# Engineering a nanobody against a Pedobacter DNA-binding protein

The target was a DNA-binding protein from Pedobacter.

Target sequence: MTKLGEYLAKRSVSKATLAKKTGITKQRLNDLTLKDNARPMGFELYLIALAIEAEVVEMNKFLYGHLKLKEEMEG

Starting nanobody, numbered sequentially along the chain: QVQLVQSGGGLVQAGGSLRLSCAASVRISDLFVIGWYRQAPGKQRELVADIFSSGFTKYADSGKGRFTISRDNAKNTVYLQMNRLKPEDTAVYYCHASKEWDSDDPAWGQGTQVTVSS

All structures and binding effects described here were computed, and would need experiments to confirm them.

## Candidate 1: E100Y

With E100Y introduced in the binder's CDR3, predicted affinity fell. The glutamate had formed a salt bridge with target K15 and a hydrogen bond with target N30. The tyrosine variant could not be placed reliably, so its contacts were unknown, but losing the charge opposite K15 was a plausible cost.

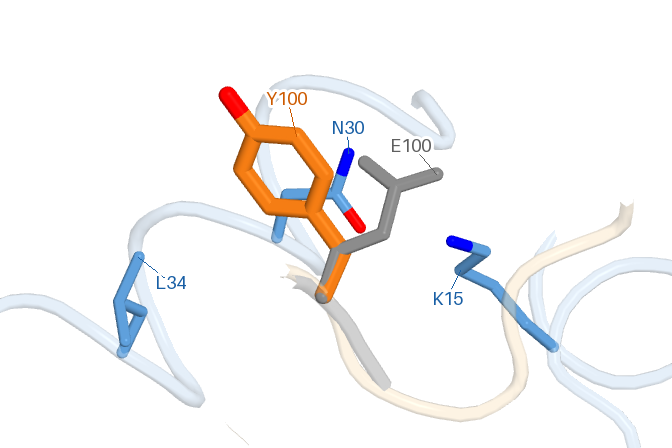
E100Y beside target K15, N30 and L34, with the old side chain gray, the new one orange and target residues blue. Here and below, any dashes link polar atoms that lie close in one sampled model; the description keeps to bonds found in a majority of the models.

## Candidate 2: F56W+E100Y+W101Y

The model indicated that F56W+E100Y+W101Y strengthened the interface, making this the running best. In CDR2, F56 had touched only target K10, whereas the larger W56 also reached M1 and A9. In CDR3, Y100 gave up the salt bridge and lay against target N30 and L34. Y101 lost the tryptophan's contacts with target S14, L18 and L29, but kept the hydrogen bonds to V13 and K15, added one to the L8 backbone and touched A9.

Elsewhere, binder F32 gained target T33, binder F32 and F52 lost target A9, and binder K58 lost its hydrogen bond to target S12. Since E100Y alone had hurt, its companions probably either outweighed it or changed its fit; no single mutation could be credited.

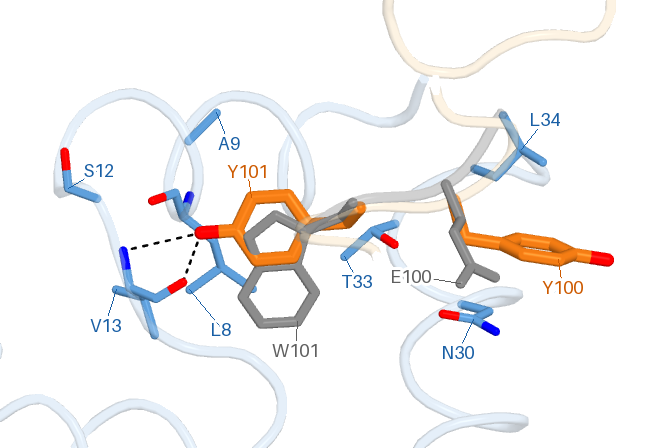
W101Y and E100Y with target L8, A9, V13, N30, T33 and L34.

## Candidate 3: S53Y+Y100Q+Y101K

S53Y+Y100Q+Y101K was expected to weaken the complex greatly, and no dependable binding geometry emerged. In CDR2, S53 had hydrogen-bonded to the backbone of target M1, while the CDR3 tyrosines had covered a surface including target L8, V13 and L34. Flexible polar side chains probably suited that nonpolar surface poorly, although the mutations were not tested separately.

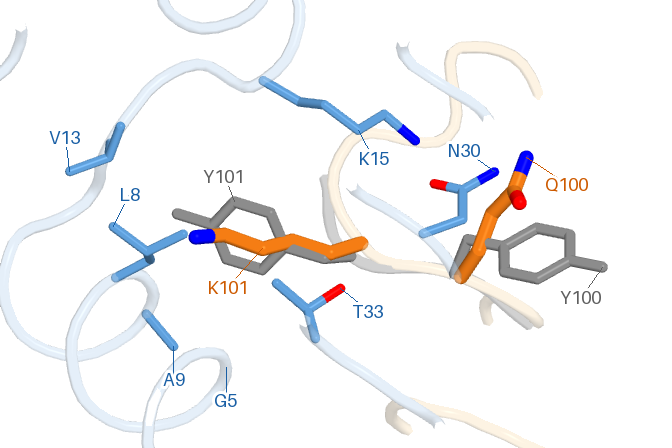
Y101K and Y100Q overlaid on the earlier pose, near target L8, V13, K15 and N30.

## Candidate 4: F32L+K58R+D102T

With F32L+K58R+D102T, predicted affinity fell sharply and the binder's placement became uncertain. F32, in CDR1, had rested against target M1, G5, T33 and L34. K58, in CDR2, had only grazed target S12, and D102, in CDR3, had hydrogen-bonded to the backbone of target K15. Losing either the ring or the carboxylate could have been responsible.

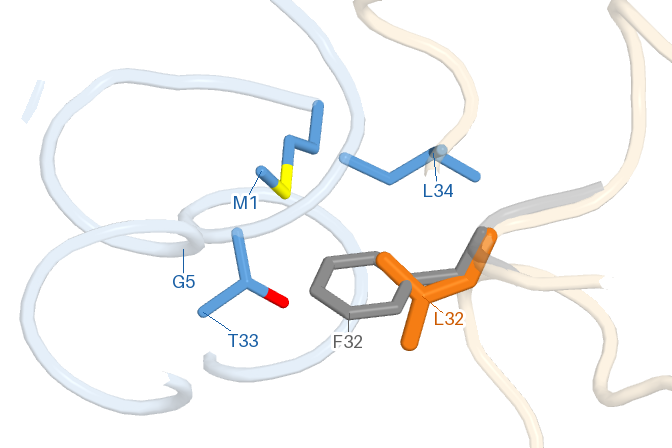
F32L overlaid on the earlier pose, with target M1, G5, T33 and L34.

## Candidate 5: F52Y+W56F+Y101F

In the model, F52Y+W56F+Y101F weakened the interface. In CDR2, Y52 kept target M1 and added A9, but F56 retreated to K10 alone. Lacking a hydroxyl, binder F101 lost the hydrogen bonds to the backbone of target L8 and V13. New hydrogen bonds from binder K58 to target A9 and S12 apparently did not compensate.

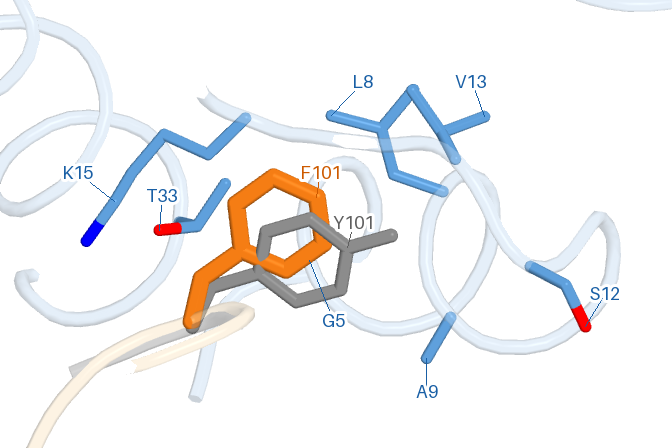
Y101F with target L8, A9, V13, K15 and T33.

## Candidate 6: F52L

F52L was expected to leave the complex much weaker, with no trustworthy pose. Binder F52 had leaned on target M1. Leucine is also hydrophobic, so the ring's size or flat face, a good partner for methionine, seemed to matter.

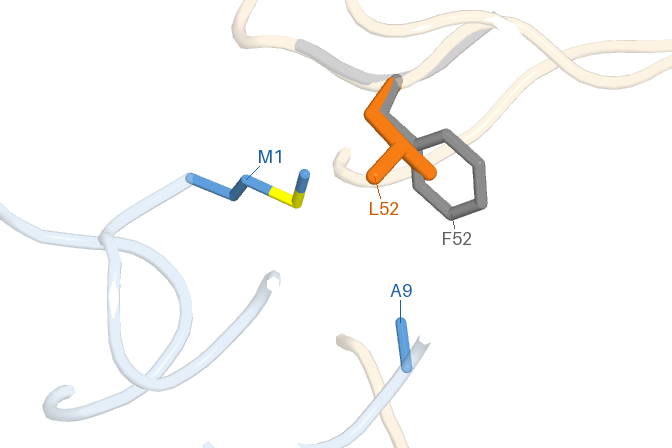
F52L overlaid on the earlier pose, with target M1 and A9.

## Candidate 7: S103E

With S103E introduced in CDR3, predicted affinity rose, and this candidate became the running best. Serine and glutamate both merely brushed target K15, so direct contacts did not explain the gain. Longer-range attraction to the target's nearby lysines was one possibility.

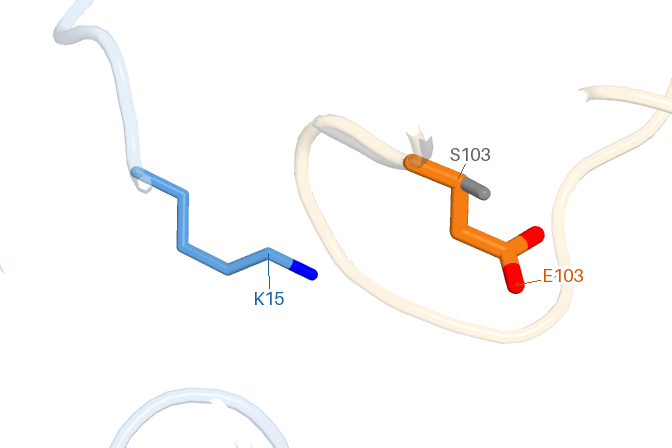
S103E beside target K15.

## Candidate 8: S54F

The model indicated that S54F severely weakened the interface. This small CDR2 serine had sat against target M1. A phenyl ring may have been too bulky there, although the variant's pose was too uncertain to establish a clash.

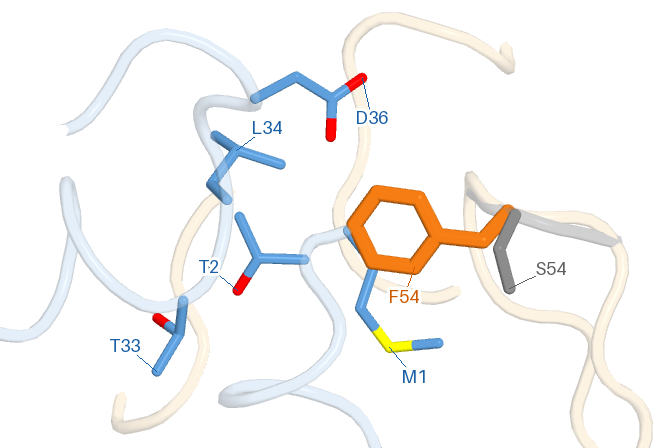
S54F overlaid on the earlier pose, with target M1, T2, T33, L34 and D36.

## Candidate 9: F32M+K99R+Y100L

F32M+K99R+Y100L was expected to weaken the complex drastically, and gave no reliable arrangement. Binder F32 and Y100 had both pressed against target L34, which K99 in CDR3 scarcely reached. Removing both rings from that leucine was a likely cause, though their effects could not be separated from that of K99R.

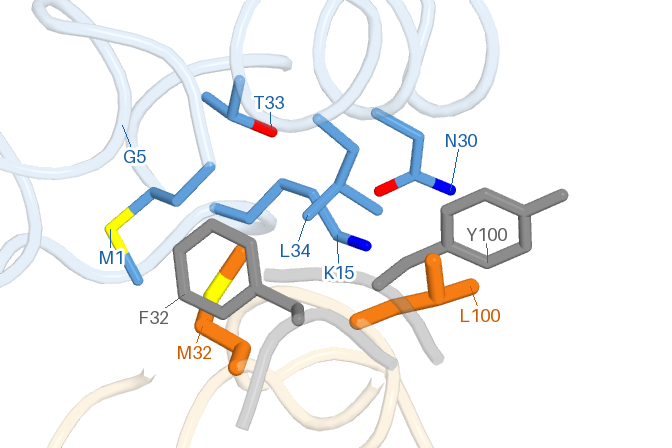
F32M and Y100L with target M1, N30, T33 and L34.

## Candidate 10: F32N

With F32N, computed affinity dropped steeply and the binder had no clear placement. A short polar amide was presumably a poor substitute for a ring that had spanned target M1, G5, T33 and L34.

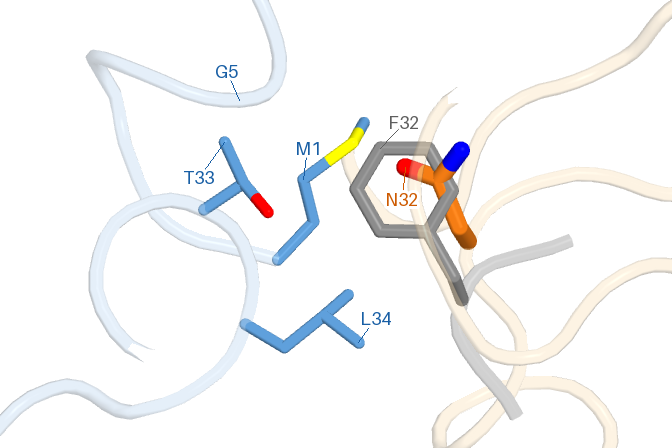
F32N with target M1, G5, T33 and L34.

## Candidate 11: S53A

In the model, S53A left the interface about as strong as before, and it was not carried forward. Alanine lost the serine's hydrogen bond to the backbone of target M1 and hardly reached that residue, suggesting that the bond had contributed little.

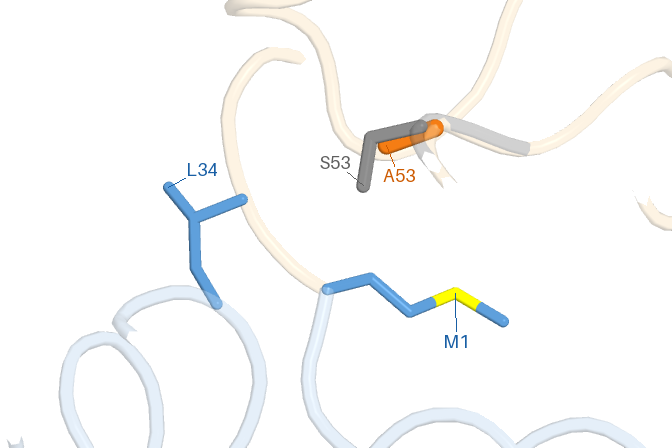
S53A with target M1 and L34.

## Candidate 12: Y101L

Y101L was expected to weaken the complex. Leucine still touched target L8, A9 and T33, and its main chain kept the hydrogen bond to target K15, but the bonds to the L8 and V13 backbone disappeared. Binder F32 and F52 regained target A9. Nonpolar bulk seemed enough to preserve the pose, but not to replace tyrosine.

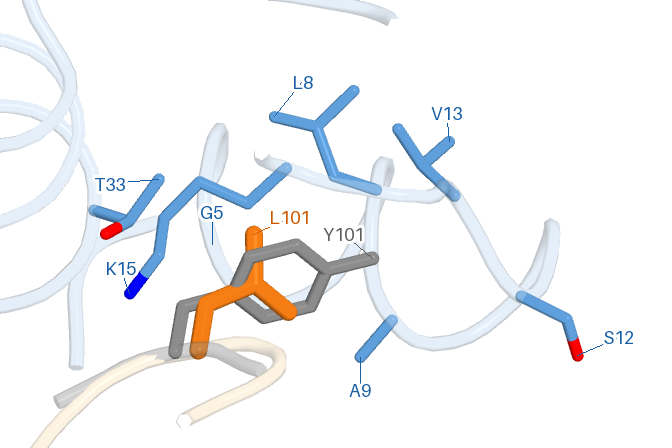
Y101L with target L8, A9, V13, K15 and T33.

## Candidate 13: D102N

With D102N introduced, predicted affinity fell heavily and no convincing pose remained. The aspartate had lain against target K15 and hydrogen-bonded to its backbone. Asparagine is similar in size but neutral, which pointed to a need for the charged carboxylate, a stronger hydrogen-bond acceptor.

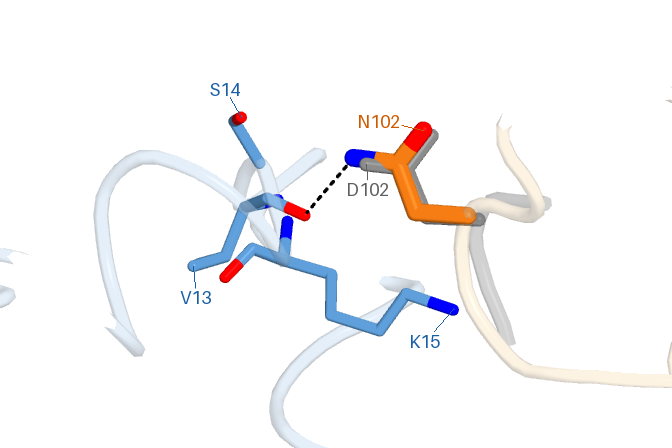
D102N with target V13, S14 and K15.

## Candidate 14: D102G

The model showed a far weaker interface for D102G, with uncertain geometry. Glycine removed the side chain that had engaged target K15, and may also have loosened CDR3.

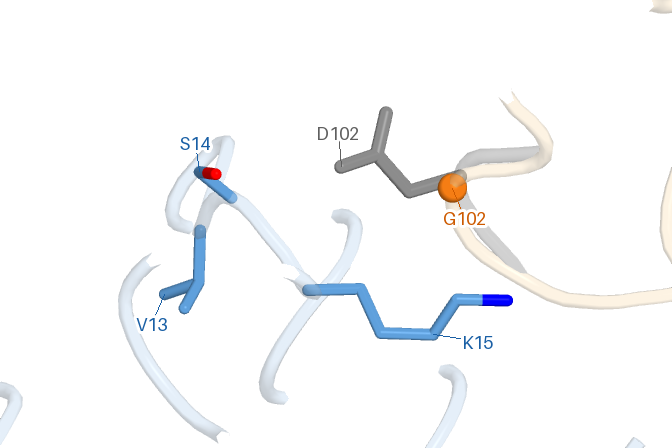
D102G with target V13, S14 and K15.

## Candidate 15: Y101S

Y101S was expected to weaken the complex greatly, and the binder could not be positioned with confidence. Serine kept a hydroxyl, but was probably too short to reach the backbone of target L8 and V13 or to fill the ring's space.

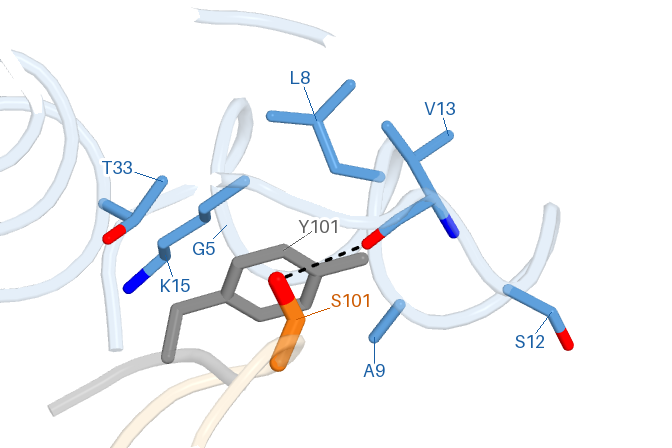
Y101S with target L8, A9, V13, K15 and T33.

## Candidate 16: Y101H

With Y101H, predicted affinity fell sharply, again without a reliable pose. Histidine is aromatic, but shorter and more polar than tyrosine. Because leucine had cost less, the target site between L8, V13 and T33 appeared to need nonpolar bulk more than a ring as such.

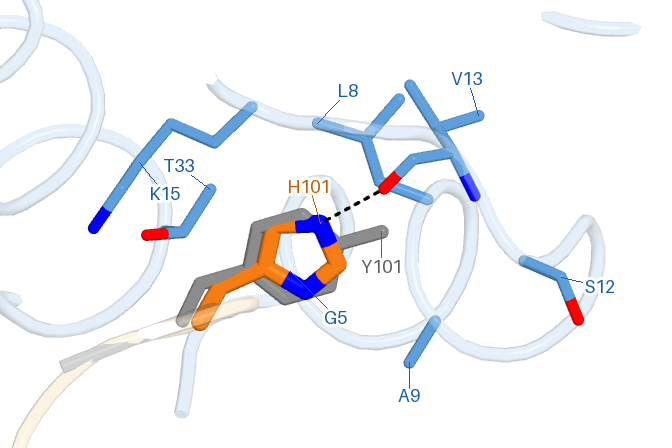
Y101H with target L8, A9, V13, K15 and T33.

## Candidate 17: S53I

The model indicated that S53I strengthened the interface, and it joined the running best. Isoleucine traded the hydrogen bond to target M1 for nonpolar contact with M1 and L34. Alanine had lost the same bond without benefit, so the larger hydrophobic side chain probably supplied the gain.

Neighboring shifts may also have contributed. Binder F52 regained target A9, and binder K58 hydrogen-bonded to target S12 and the A9 backbone, while binder F32 lost target G5.

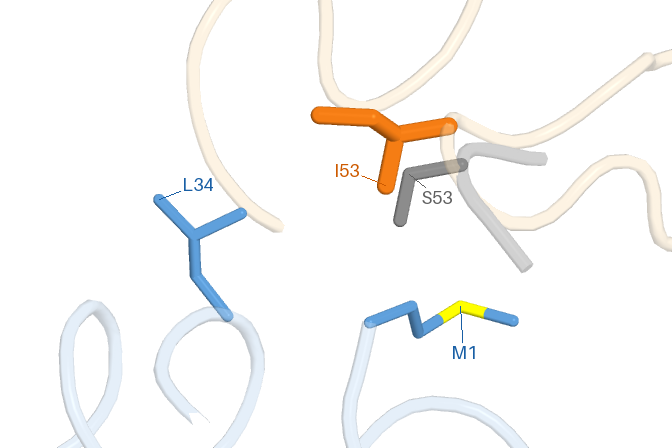
S53I with target M1 and L34.

## Candidate 18: D102E

D102E was expected to make the complex much weaker. Glutamate kept the charge and the hydrogen bond to the backbone of target K15, but rested against target S14 instead of K15. This modest shift did not readily explain so large a loss; the longer side chain may have strained the geometry.

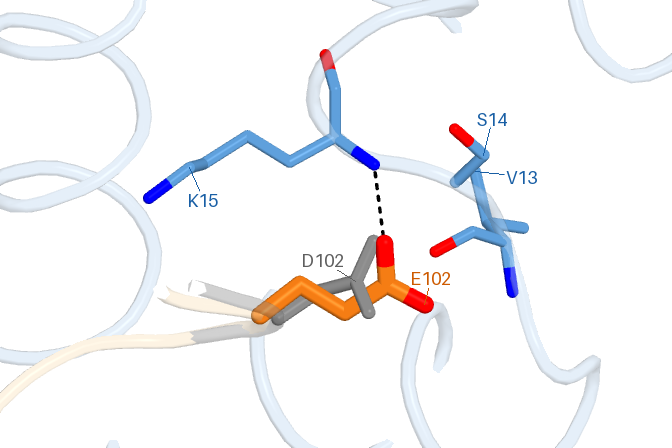
D102E with target V13, S14 and K15.

## Candidate 19: F32M

With F32M alone, predicted affinity dropped steeply and the pose was unresolved. Binder F32 had contacted target M1, T33 and L34. Methionine is nonpolar but flexible, so this result, together with F32N, suggested a need for the broad, rigid ring.

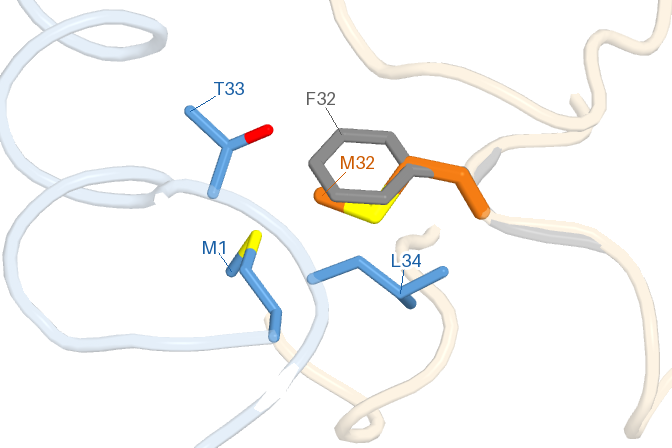
F32M overlaid on the earlier pose, with target M1, T33 and L34.

## The final design and what the target favored

The best design was candidate 17, which carried S53I+F56W+E100Y+W101Y+S103E. It was predicted to bind far better than the starting nanobody, with a confidently modelled interface.

Final sequence: QVQLVQSGGGLVQAGGSLRLSCAASVRISDLFVIGWYRQAPGKQRELVADIFISGWTKYADSGKGRFTISRDNAKNTVYLQMNRLKPEDTAVYYCHASKYYDEDDPAWGQGTQVTVSS

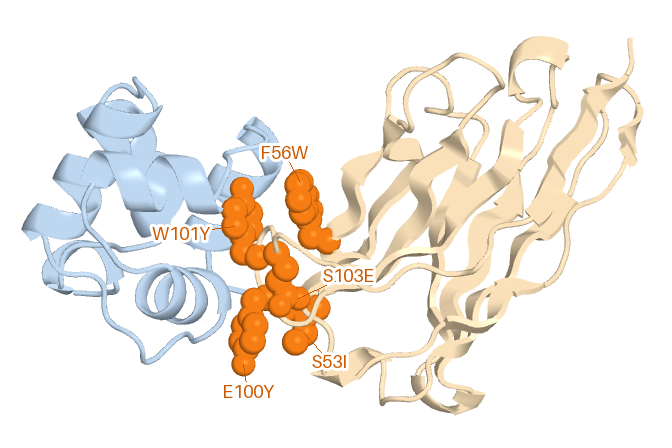
The final complex, with the target pale blue, the binder pale orange and side chains that differ from the start as orange spheres.

The predictions favored a hydrophobic cover over target M1, A9 and L34, built from phenylalanines at binder positions 32 and 52 and isoleucine at 53, with a small serine at 54. Binder W56 extended this cover to target E6 and K10, and binder Y100 to target N30, although both were supported only as part of a combination.

In CDR3, they favored tyrosine at 101, offering nonpolar bulk and a hydroxyl for the target backbone, and aspartate at 102 against target K15. Glutamate at 103 helped without a clear contact. Binder D104, never varied, formed a salt bridge with target K26.

The predictions argued against removing the rings at binder positions 32 and 52, placing a bulky ring at 54, putting a smaller or more polar residue at 101, or changing the charge or length of D102.